Mutating a minibinder against a DUF1905 domain-containing protein

The binder covered a surface of strands and loops on its target, a DUF1905 domain-containing protein from Ornithinimicrobium. Aromatic side chains lay across this surface, interspersed with polar and charged ones.

Target sequence: MRGPDTDADFIPDLAFVAEVVEWRGPAPFYFVVAPPEESEWLTGIMRDVTYGWGMIPVMGRVGRTDFTTSLWPRKGTWWVPLKDAVRRAEGIDLGDVIGVELSVQPASGHQRP

Starting sequence of the helical, 74-residue binder: SIEEFLNELEENFEEVLENSSEFLKKLKKKIKKEKGLSKKTIKRIKDFLKMLGDFVDSYPKETKQIEELLKMLQ

Modelled complex:
Amino acid sequence: MRGPDTDADFIPDLAFVAEVVEWRGPAPFYFVVAPPEESEWLTGIMRDVTYGWGMIPVMGRVGRTDFTTSLWPRKGTWWVPLKDAVRRAEGIDLGDVIGVELSVQPASGHQRP
Amino acid sequence: SIEEFLNELEENFEEVLENSSEFLKKLKKKIKKEKGLSKKTIKRIKDFLKMLGDFVDSYPKETKQIEELLKMLQ
Repeated sequence: MRGPDTDADFIPDLAFVAEVVEWRGPAPFYFVVAPPEESEWLTGIMRDVTYGWGMIPVMGRVGRTDFTTSLWPRKGTWWVPLKDAVRRAEGIDLGDVIGVELSVQPASGHQRP
Repeated sequence: SIEEFLNELEENFEEVLENSSEFLKKLKKKIKKEKGLSKKTIKRIKDFLKMLGDFVDSYPKETKQIEELLKMLQ
């Protein structure tokens, strides 16, 4: 957990609204998908910020809850995992339309081949 | 051979996510067989495990497997 004063330190690179979707059974994963314009921006910076797996490390904010995660590239878009703790804290369910703020975080150990 | 396996994980992440526990078991076996993993390879594996953890945090079995592997790589 980062420091407690996240409002002072959190400057989002992206902010958007998206619907909560699920991926897979029998145990579903929950995501929001970055809209096309935001996804194009993320694709353009990925090589500068990834830690070698094609994923983008971020700090995110939904409602009043801050979290960290890795963004997953799928078919020209970027999928934001919604961790169980985040969904419970904010009362988020499948199909909800939510606001998401993301701040791209540099990968630890900087691996730029 | 472990580098080839890591390449497979990277190229097939959708399948990895669908079958995470199985791939984590395979990774554990590969790590145990390897004599002298390089620092670069250890970092690559740790980065994978941390990233996968972001997706499977709701699944206790997979989370425990990840924690065990990170401990093995200490």

All structures and outcomes here were computed rather than measured, and real binding may differ. Each mutant was made from the best design so far and compared with it.

Mutant 1. S58D placed the binder above the starting design in predicted binding. The serine, in a binder loop, had rested against target D84. Aspartate kept that contact, added one with target K83, hydrogen-bonded to the D84 backbone and formed a salt bridge with target R87. These gains apparently outweighed losses nearby, including the salt bridge from binder D54 to target K83. The mutation was kept.

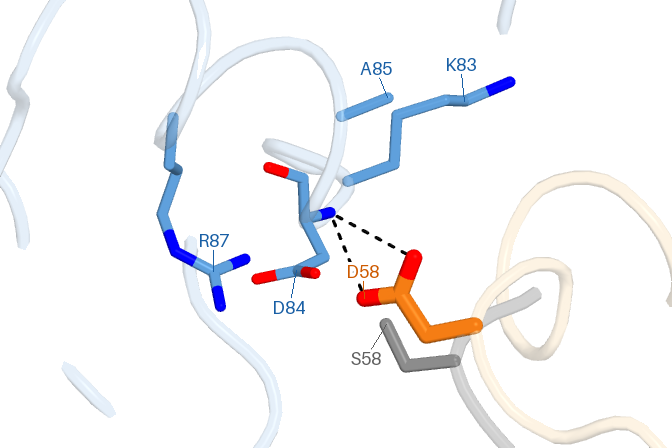
S58D beside target K83, D84 and R87, with the old side chain gray, the new one orange and target residues blue. The close-ups each come from a single predicted structure, whose polar contacts are dashed; only those that persist from model to model count as bonds in the text.

Mutant 2. The outcome of E10K, K33E and M51I together was a predicted gain in binding. In the first helix, K10 lay against target W53 as the glutamate had, and added a hydrogen bond to the backbone of target G52. In the fourth helix, I51 took over the methionine's hydrophobic contacts with target Y51, W53 and M55. Position 33 made no lasting contact in either form. The new hydrogen bond may have helped, but no mutation was tested alone. All three were carried forward.

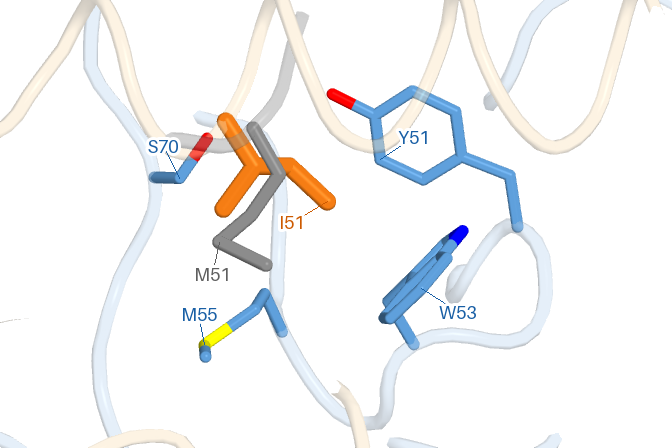
M51I among target Y51, W53, M55 and S70.

Mutant 3. According to the model, L9Y with K10R likely diminished binding. Tyrosine lost the leucine's contact with target W53, while arginine stayed against W53 but gave up the hydrogen bond to target G52. Either change could have loosened the first helix's hold on this target loop, and neither was kept.

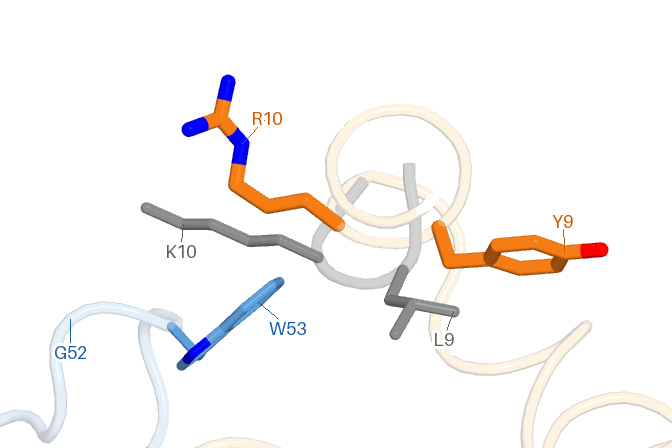
L9Y and K10R near target G52 and W53.

Mutant 4. With E62W in place, the binder was expected to bind about as well as before. The glutamate, in the fifth helix, had no stable partner on the target, whereas tryptophan reached target P26 and A27. The added packing brought no clear benefit, and the design stayed unchanged.

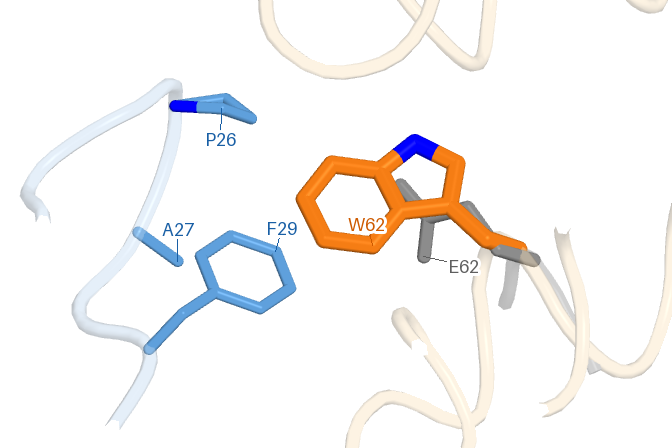
E62W with target P26, A27 and F29.

Mutant 5. With N19H, L37I and K61E, predicted binding stayed put. The first two positions lay in binder loops and the third in the fifth helix, and none engaged the target before or after. The mutations were set aside.

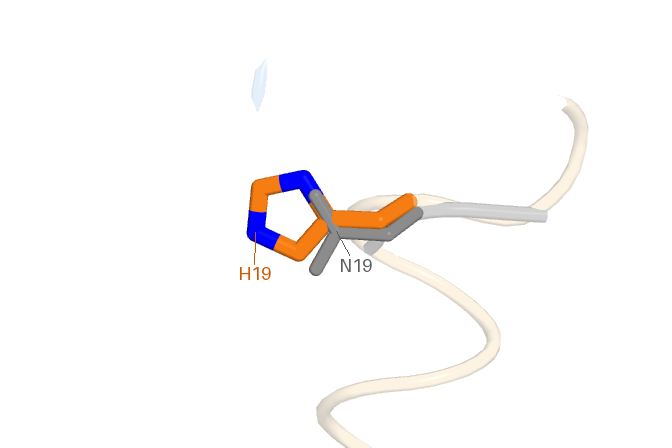
N19H, with no target residue close enough to draw.

Mutant 6. Incorporating E14Y sharply reduced predicted affinity. From the second helix, the glutamate had packed against target W23 and W72 and formed a salt bridge with target R74. The mutant could not be placed reliably on the target, so its contacts were unknown. Loss of the negative charge was a plausible cause, perhaps compounded by the ring's bulk. E14 was retained.

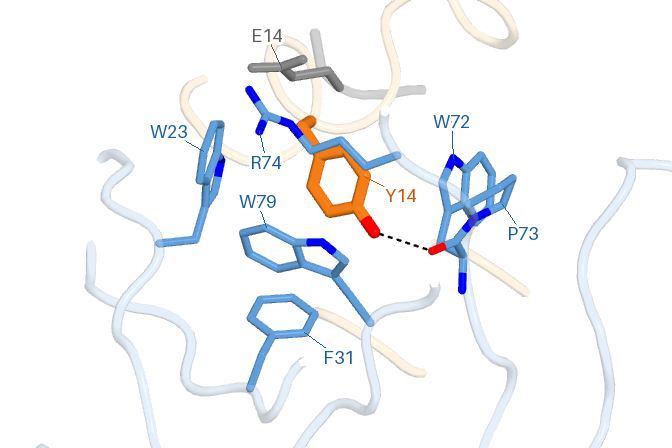
E14Y amid target residues including W23, W72 and R74.

Mutant 7. I42K came out level with the best design so far in modelled binding. Neither side chain at this fourth-helix position made persistent contact with the target, and the mutation was not adopted.

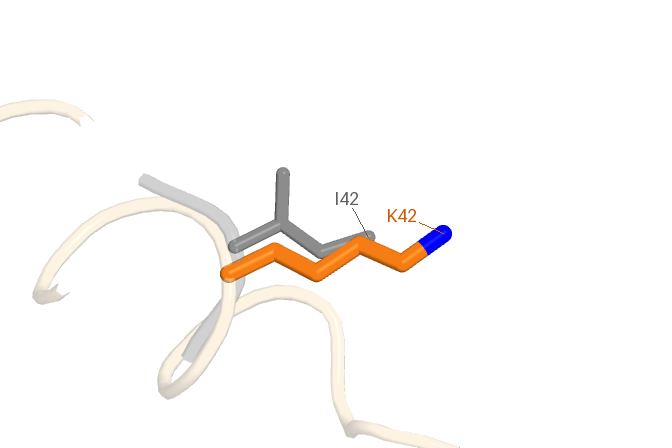
I42K, with no target residue within drawing range.

Mutant 8. The result of L6W, D54M and D58W was a large predicted loss of binding. Binder L6 had packed against target W53, D54 had hydrogen-bonded to target S70, and D58 had paired with target R87. No trustworthy bound arrangement emerged for the mutant. Removing two carboxylates and adding two bulky rings offered several explanations, which this mutant could not separate. It was discarded.

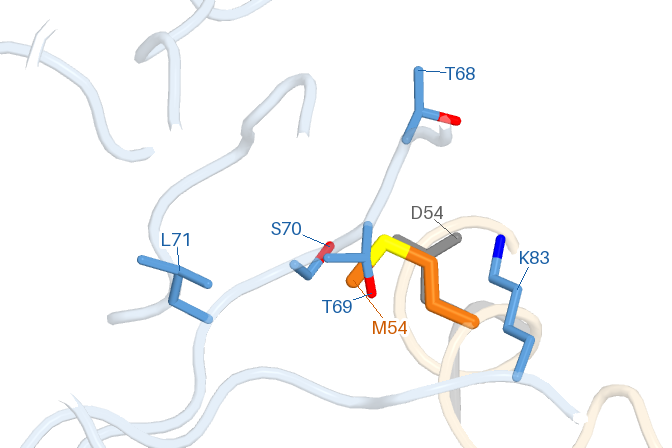
D54M laid onto the earlier design's pose, near target T69, S70 and K83.

Mutant 9. The model indicated that R44F with G53K likely weakened binding severely. Both lay in the fourth helix, where R44 had met target W53 through packing and a backbone hydrogen bond, and binder G53 had no regular target contact. The mutant's position on the target was uncertain, so the contacts could not show which mutation was responsible. Both were dropped.

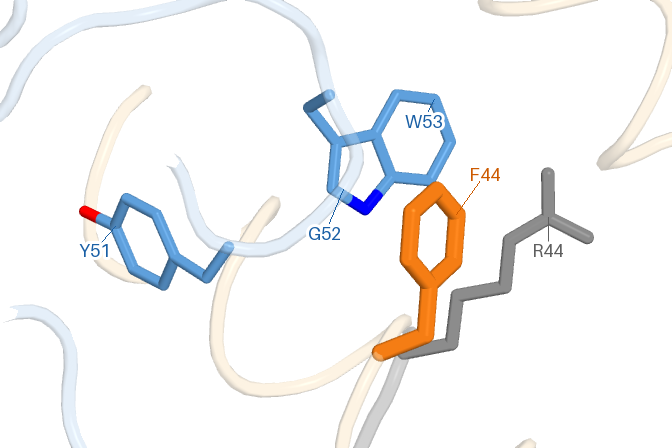
R44F laid onto the earlier design's pose, beside target Y51, G52 and W53.

Mutant 10. Carrying D54F, the binder was expected to bind far worse. In the best design so far, this fourth-helix aspartate touched target T69 and hydrogen-bonded to both the side chain and the backbone of target S70. It also had the salt bridge to target K83, which came and went between designs. Phenylalanine could supply none of these polar bonds, which probably explained why no convincing complex emerged. D54 was retained.

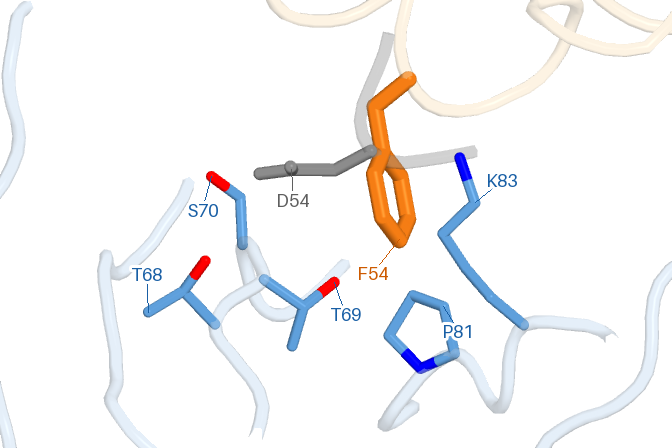
D54F with target T69, S70, P81 and K83.

Mutant 11. With S20P and E62W, predicted binding went up. Neither original residue had held a contact with the target. Now W62 lay against target P26, while P20, in the third helix, just grazed it. Elsewhere, binder E14 gained a hydrogen bond to target W23, and binder L17 lost contact with target F29. Because E62W alone had changed little, the gain seemed to require the proline, by itself or together with the tryptophan, perhaps through a stiffer local backbone. Both mutations were kept.

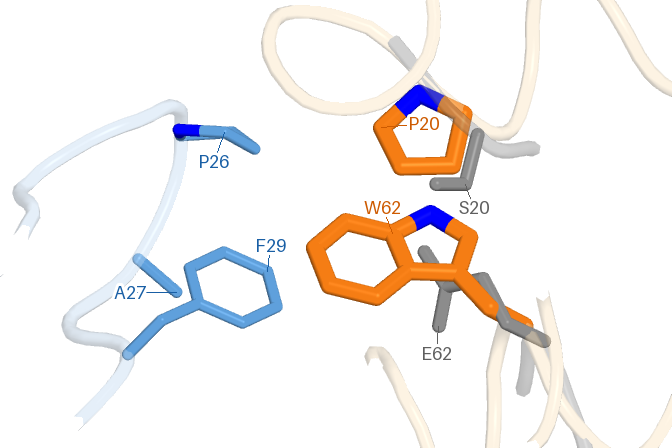
S20P and E62W near target P26, A27 and F29.

Mutant 12. Introducing E14V greatly reduced computed affinity. Valine touched target W23, W72 and R74, but formed neither the hydrogen bond to W23 nor the salt bridge to R74. Contacts also shifted elsewhere, with gains at target K83 and F29 and losses along target Y51 to W53. Since both a small and a large uncharged replacement had fared badly, the carboxylate was probably what mattered. E14 again stayed.

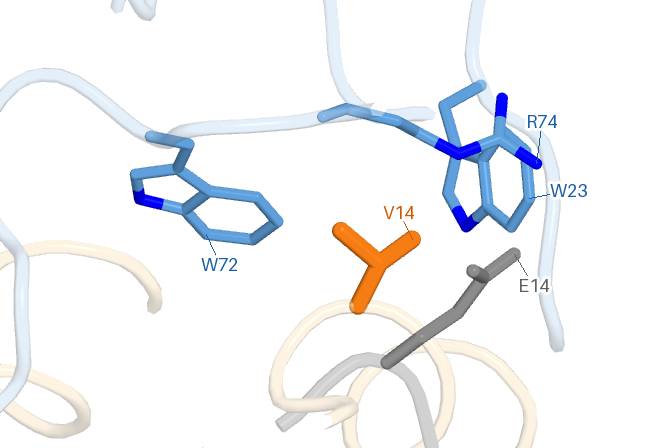
E14V beside target W23, W72 and R74.

Mutant 13. M72L ranked alongside the best design so far in predicted binding. It exchanged one hydrophobic side chain for another in the fifth helix, neither engaging the target, and was not carried forward.

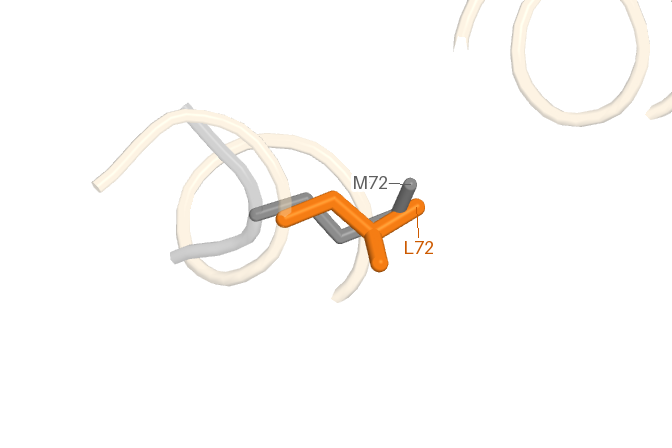
M72L, with no target residue near enough to show.

Mutant 14. N19H, K61E and L69I produced no real change in predicted binding. These loop and fifth-helix positions stayed out of the interface. Binder L17 regained target F29 while E14 lost its hydrogen bond to target W23, suggesting that this bond was dispensable. The mutations were left out.

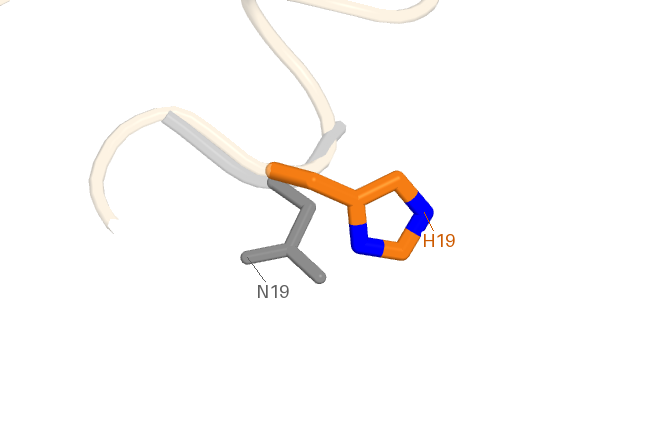
N19H, shown without target residues because none lay close enough.

Mutant 15. By the model's account, L37I, K61E and M72L together likely diminished binding a great deal. None of these loop and fifth-helix residues had a steady target contact before or after, and each mutation had appeared in a mutant with little effect. Binder L17 regained target F29, but the contacts did not explain the loss. The combination was rejected.

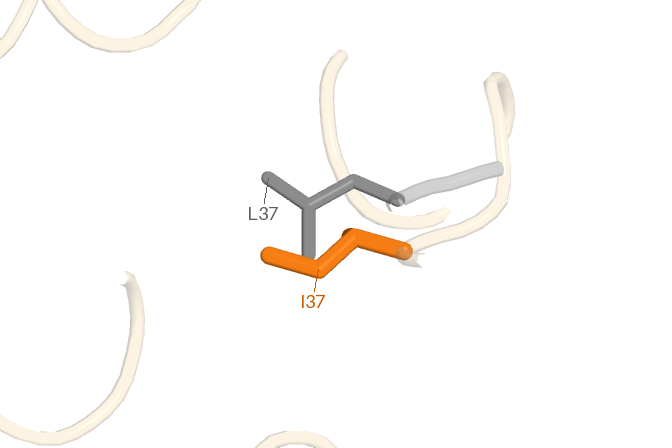
L37I, with no target residue close enough to appear.

Mutant 16. With N7E in the first helix, the binder was expected to bind much the same. Neither asparagine nor glutamate held on to the target, although binder L17 once more met target F29. The mutation was not kept.

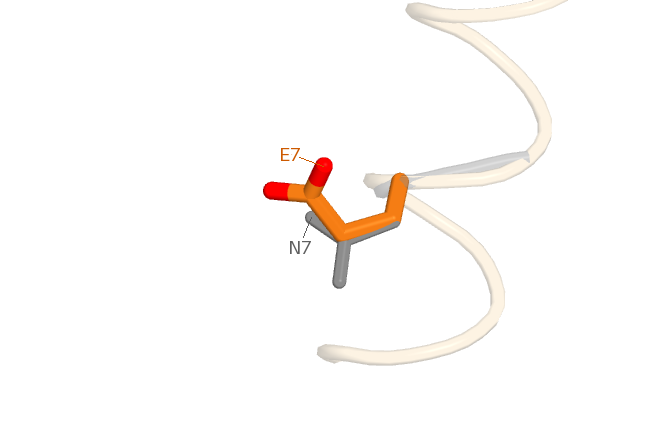
N7E, with no target residue near enough to draw.

The best design overall was mutant 11, which carried E10K, S20P, K33E, M51I, S58D and E62W. It had a confidently modelled interface and was predicted to bind far better than the starting design.

Final sequence: SIEEFLNELKENFEEVLENPSEFLKKLKKKIKEEKGLSKKTIKRIKDFLKILGDFVDDYPKWTKQIEELLKMLQ

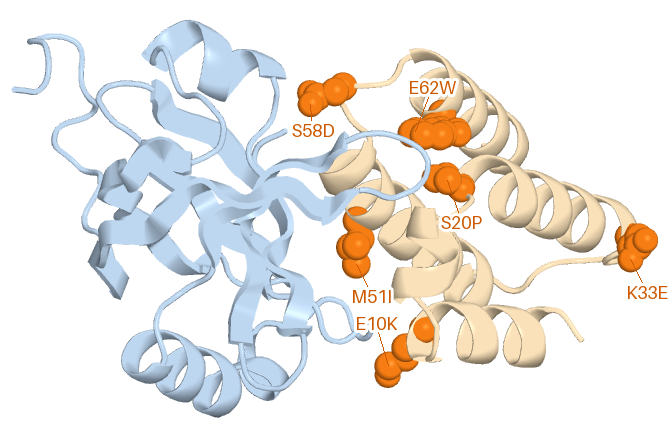
The final complex, with the target pale blue, the binder pale orange and side chains that differ from the start as orange spheres.

Against this target, the predictions favored broad hydrophobic packing supported by well-placed carboxylates. Binder L6, L9, F48 and I51 gathered around target W53, with K10 and R44 adding hydrogen bonds to that loop. Binder F13, L17 and F55 covered target W72, while Y59 and W62 met the target stretch from P26 to F29, where W62 accompanied a gain only alongside P20. The preferred acidic residues were glutamate at 14 facing target R74, aspartate at 54 facing target S70, and aspartate at 58 facing target R87.

The predictions argued most directly against aromatic or hydrophobic replacements at binder positions 14 and 54. They also disfavored the combinations L9Y with K10R, R44F with G53K, and L37I with K61E and M72L, even though that last set lay outside the interface.